# Shaping an antibody against a Fido domain protein

How does an antibody grip a surface that is both greasy and charged? This mostly helical site, on a Fido domain-containing protein from a Candidatus Aenigmatarchaeota archaeon, mixes hydrophobic side chains with lysines and arginines. Covering the former is usually favorable, while pulling water away from the latter can be costly.

Target: MNSEYIISKDQIKWINRKYGGGLRSDAEIESALHLGKGKSAFRKIAYLWRAILVGHPFTDGNKRTALITALTMLKACKIKTGKKVNENLVSGIRKIAGENVTNVNRIERLIRYAVTGD

Starting antibody Fv: VH: QVQLQESGPGLVKPSETLSLTCTVSGFSISNYYWSWIRQPPGKGLEWIGYISYSGNTNFHSPLKSRVTISVDTSKNQFSLKLSSVTAADTAVYYCAKGGDADDLLRNVARGFDYWGQGTLVTVSS VL: DIQMTQSPSSLSASVGDRVTITCRASENIIGLLAWYQQKQGKAPKLLLYAFGNLEDGVPSRFSGSGSGTDYTLTISSLQPEDFATYFCQHVPGGSQTFGQGTKLEIK

Residues are numbered sequentially along each chain. Antibody residues are marked heavy or light, and the rest belong to the target. All structures, and the effect of every change, are computed rather than measured.

1. True or false: heavy A109L binds less tightly than the starting design? Result: false, it is predicted to bind more tightly. Heavy Ala109, in CDR-H3, makes no lasting contact, whereas leucine reaches target Leu71. The longer side chain probably helps by covering hydrophobic surface. This variant becomes the current lead.

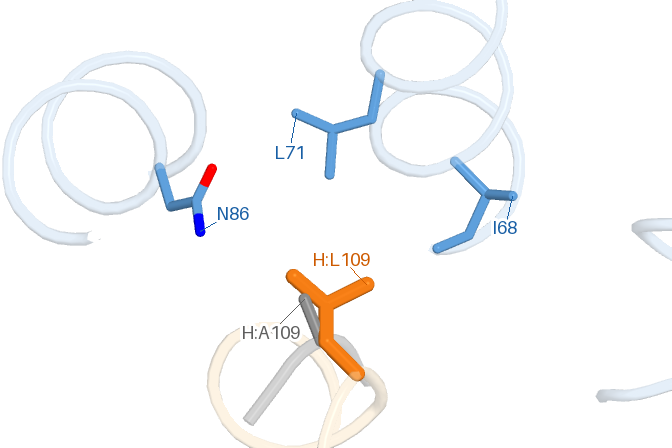
Heavy A109L near target Ile68, Leu71 and Asn86, with the old side chain gray, the new one orange and target residues blue. The close-ups each come from a single predicted structure, whose polar contacts are dashed; the description keeps to bonds found in a majority of the models.

2. Could light G93I give a tighter hold? Result: no, the predicted hold stays similar. Light Gly93, in CDR-L3, only grazes target Lys18, and isoleucine finds no steady partner for its added bulk. The current lead stays.

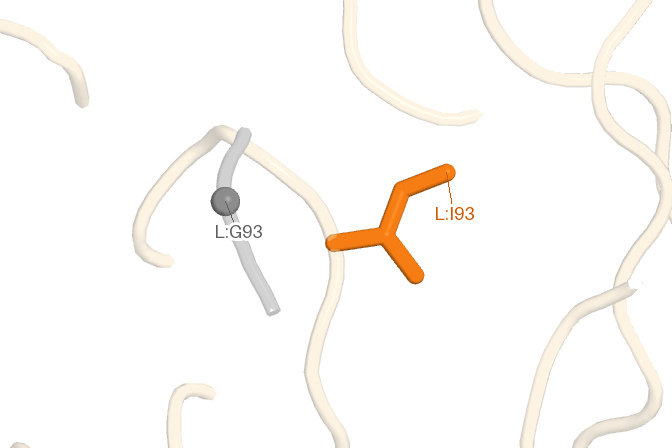
Light G93I, with the old binder laid onto the new pose and no target residue close enough to draw.

3. Is light I30Q with light P92I going to bind worse? Result: no, it is predicted to bind better. In CDR-L1, light Gln30 keeps isoleucine's contacts with target Trp14 and Ile15. Light Ile92 rests against Trp14 and Lys18, where proline merely brushed Lys18 and Tyr19. Elsewhere, heavy Leu105 gains target Ile93, and heavy Arg106 forms a salt bridge with target Glu87. Better coverage of the tryptophan may help, though neither change is tested alone. Both carry forward.

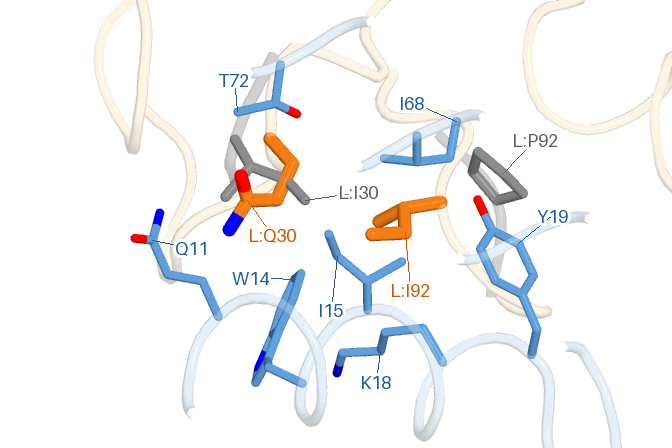
Light I30Q and P92I near target Trp14, Ile15, Lys18 and Tyr19.

4. Were the antibody to carry heavy R106I, how would it fare? Result: its predicted binding is on par with the current lead. Isoleucine keeps the packing against target Glu87 and Val90. It gives up the salt bridge but removes a positive charge near target Arg94, so the effects may cancel. Arginine stays.

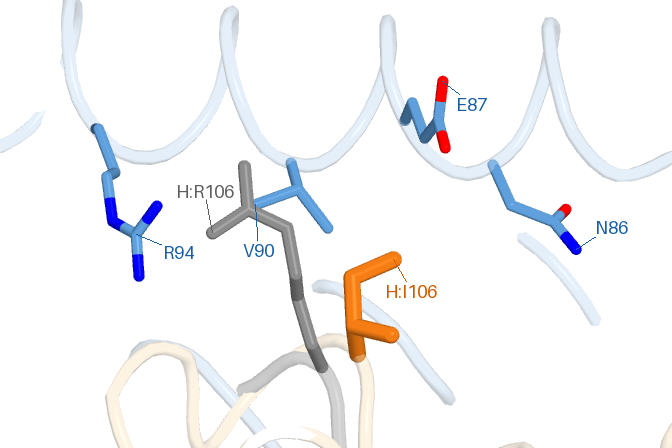
Heavy R106I near target Asn86, Glu87, Val90 and Arg94.

5. Do heavy L104F and L105K, with light Q30H and Y49W, leave the target bound more firmly? Result: no, far less firmly in the prediction. In the current lead, heavy Leu104 meets target Arg64, and heavy Leu105 nestles among Lys63, Arg64, Leu67, Val90 and Ile93. Light Gln30 covers Trp14 and Ile15, while light Tyr49, in the framework, skims Lys83 and Asn86. The variant cannot be placed reliably, so its contacts are unknown. Burying a charge at heavy 105 is one plausible culprit. All four changes are dropped.

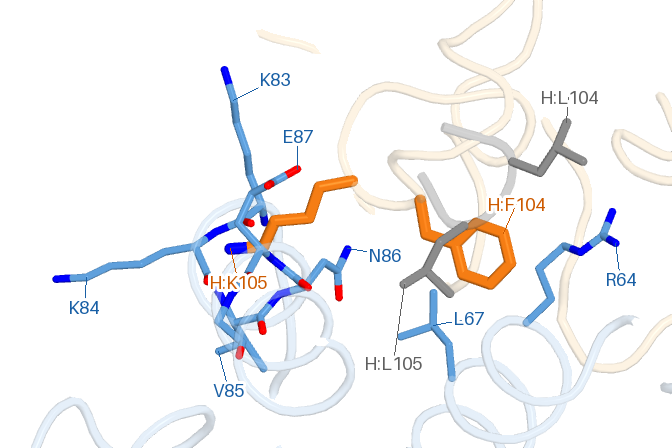
Heavy L105K and L104F, laid onto the earlier design's pose, near target Arg64, Leu67, Asn86 and Glu87.

6. True or false: heavy D102R and D103N, with light Q30I and G31H, weaken binding? Result: false, predicted binding tightens. Light His31 reaches target Lys75, which glycine did not, and light Ile30 keeps Trp14 and Ile15. Heavy 103 loses its salt bridge to target Arg94, which the previously idle heavy 102 now grazes. Heavy Leu104 gains Lys63, Leu67 and Val90 as heavy Leu105 leaves Lys63, Arg64 and Ile93. No single change can take credit, and all four carry forward.

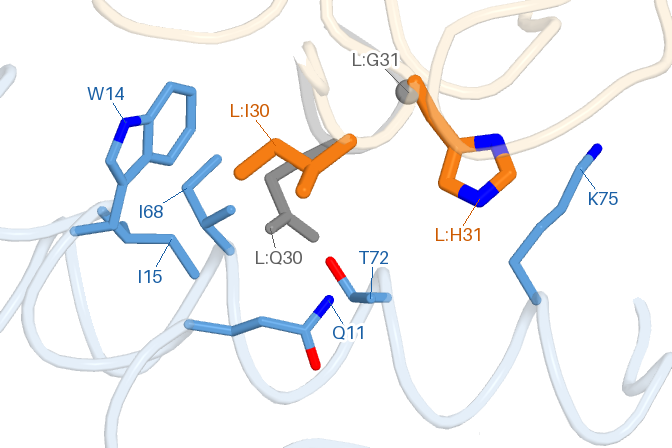
Light Q30I and G31H near target Trp14, Ile15, Thr72 and Lys75.

7. Could heavy R102K, L104Y and L109A, with light H31G, tighten the hold? Result: no, the modelled hold is far looser. Heavy Tyr104 keeps only target Arg64 from leucine's broad patch, and heavy Lys102 has no steady partner. The reversions at heavy 109 and light 31 surrender target Leu71 and Lys75. Since heavy Leu109 helped on its own, its removal probably contributes. The current lead stands.

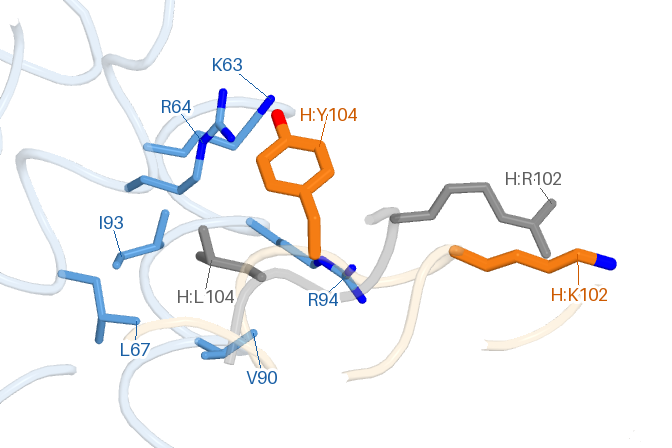
Heavy L104Y and R102K near target Arg64, Leu67, Val90 and Arg94.

8. Is light L32F with light I92V going to bind worse? Result: yes, it is predicted to. Light Phe32 keeps target Ile68 and adds Trp14, while the shorter light Val92 loses Trp14 but keeps Lys18 and Tyr19. Heavy Leu105 also slips off Glu87 and Val90. The new ring apparently fails to offset these losses, and neither change is kept.

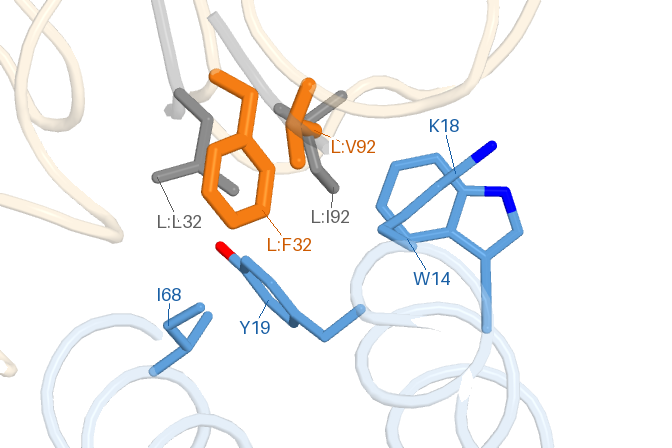
Light I92V and L32F near target Trp14, Lys18, Tyr19 and Ile68.

9. How would the antibody fare with heavy L104K and R106I? Result: it is expected to bind better than the current lead. Heavy Lys104 gives up leucine's patch and only brushes target Arg64, while heavy Leu105 returns to Lys63 and Arg64. Heavy Ile106 lies against Asn86 and Val90, whereas arginine had no steady contact left, and heavy Asn103 hydrogen-bonds to Arg94. Heavy R106I was neutral earlier, so the gain may depend on how the whole loop settles. Both changes are kept.

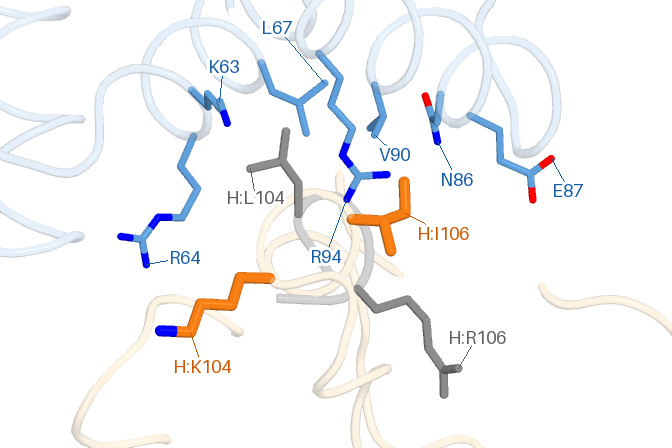
Heavy L104K and R106I near target Lys63, Arg64, Asn86 and Val90.

10. Does heavy N107S leave the target more firmly bound? Result: no, about as firmly in the prediction. Neither asparagine nor serine engages the target steadily, which probably explains the indifference. The current lead is unchanged.

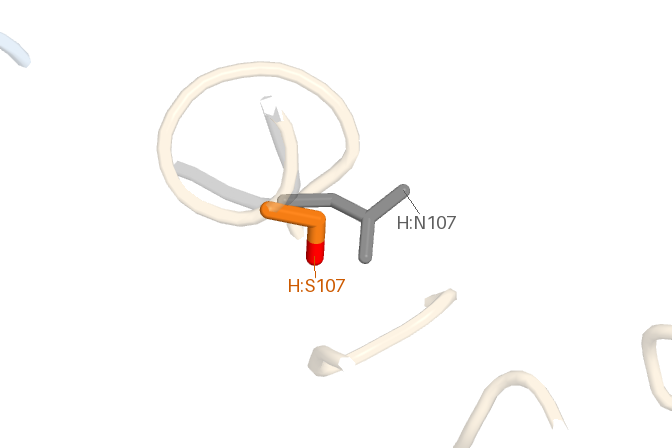
Heavy N107S, with no target residue close enough to draw.

11. True or false: heavy V108S binds less tightly? Result: false, computed binding is roughly equal. Valine sits against target Tyr19, Arg64 and Ile68, while serine just skims Tyr19 and Ile68. Heavy Leu105 loses some packing and light-chain hydrogen bonds rearrange, but the contacts do not clearly explain the tolerance. Valine stays.

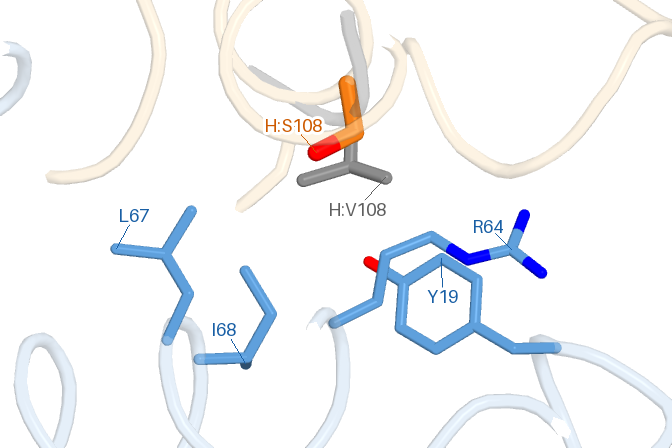
Heavy V108S near target Tyr19, Arg64, Leu67 and Ile68.

12. Could heavy L105I and L109R give a tighter hold? Result: no, a far looser one is predicted. Heavy Ile105 trades target Ile93 for Arg94. Heavy Arg109 keeps Leu71 and Asn86 and adds hydrogen bonds to Thr81 and Asn86, but heavy Ile106 loses its packing. Isoleucine's different branching, or a charge beside Leu71, may outweigh the new bonds. Both changes are dropped.

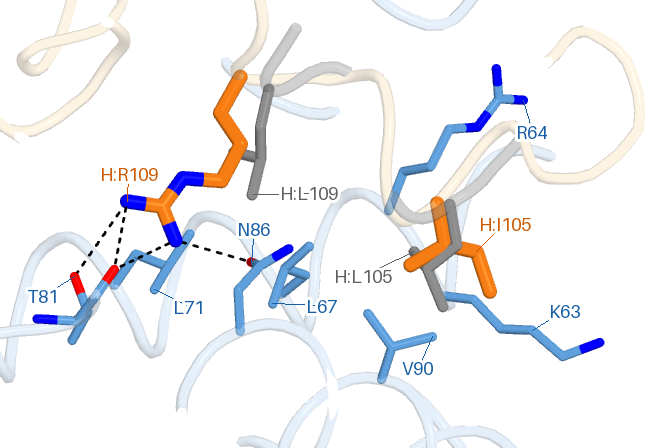
Heavy L105I and L109R near target Leu67, Leu71, Thr81, Asn86 and Val90.

13. Is light I30F with light S95P going to bind worse? Result: no, it is predicted to bind far better. Light Phe30 keeps target Trp14 and Ile15 and trades Ile68 for Gln11. Light Ile2 and light Glu27 close around Trp14, the glutamate swapping its Lys18 salt bridge for a hydrogen bond to the tryptophan. Light 95 makes no steady contact either way, though proline may stiffen CDR-L3. Enclosing Trp14 plausibly explains the gain, and both changes carry forward.

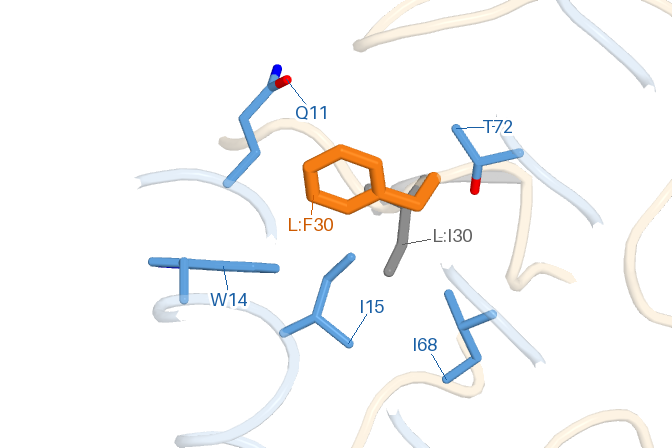
Light I30F near target Gln11, Trp14, Ile15 and Ile68.

14. Were the antibody to carry heavy V108H, how would it fare? Result: its predicted binding is worse than the current lead's. Histidine keeps valine's contacts with target Tyr19, Arg64 and Ile68 and even hydrogen-bonds to Tyr19. Since small, polar serine was tolerated, the ring's bulk is a likelier problem than polarity alone. Valine stays.

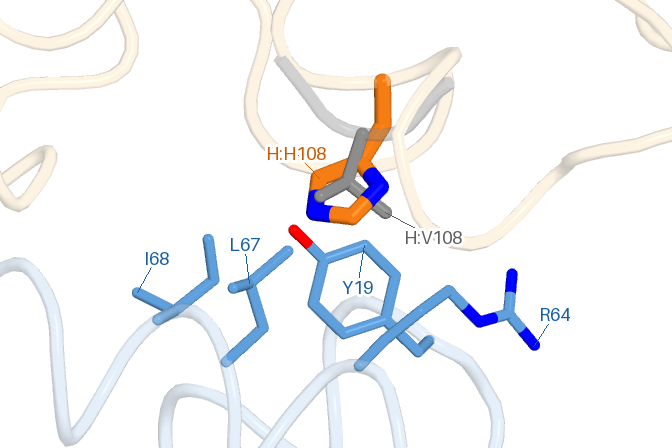
Heavy V108H near target Tyr19, Arg64, Leu67 and Ile68.

The best design is variant 13, which has a confidently modelled interface and is predicted to bind far better than the start.

Final design: VH: QVQLQESGPGLVKPSETLSLTCTVSGFSISNYYWSWIRQPPGKGLEWIGYISYSGNTNFHSPLKSRVTISVDTSKNQFSLKLSSVTAADTAVYYCAKGGDARNKLINVLRGFDYWGQGTLVTVSS VL: DIQMTQSPSSLSASVGDRVTITCRASENIFHLLAWYQQKQGKAPKLLLYAFGNLEDGVPSRFSGSGSGTDYTLTISSLQPEDFATYFCQHVIGGPQTFGQGTKLEIK

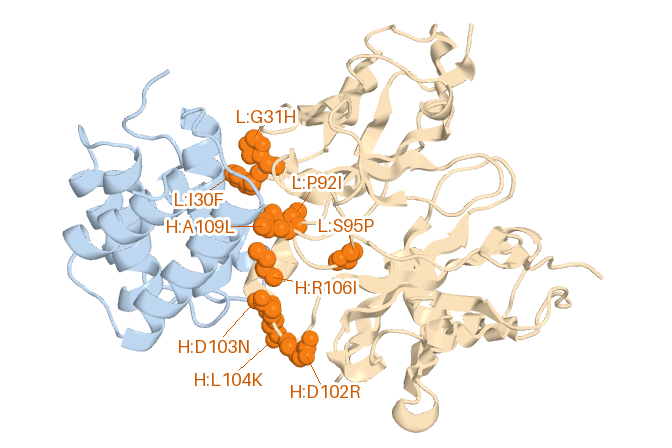
The final complex, with the target pale blue, the antibody pale orange and side chains that differ from the start as orange spheres.

What does this target want? The predictions favor hydrophobic packing on two patches. Around target Trp14, they favor aromatic light Phe30 and aliphatic light Ile92, supported by light Ile2 and Glu27. Across target Leu67, Leu71, Val90 and Ile93, they favor leucines at heavy 105 and 109, alongside heavy Ile106. Heavy 108 is best kept small. Polar pairs complete the interface, including heavy Asn103 with target Arg94 and light Asp56 with target Lys83.

The predictions argue against a bulky ring at heavy 108 and, on the weaker evidence of combined changes, against positive charge at heavy 105 or 109 and against pairing light Phe32 with light Val92. Extra hydrogen bonds alone do not ensure tighter predicted binding.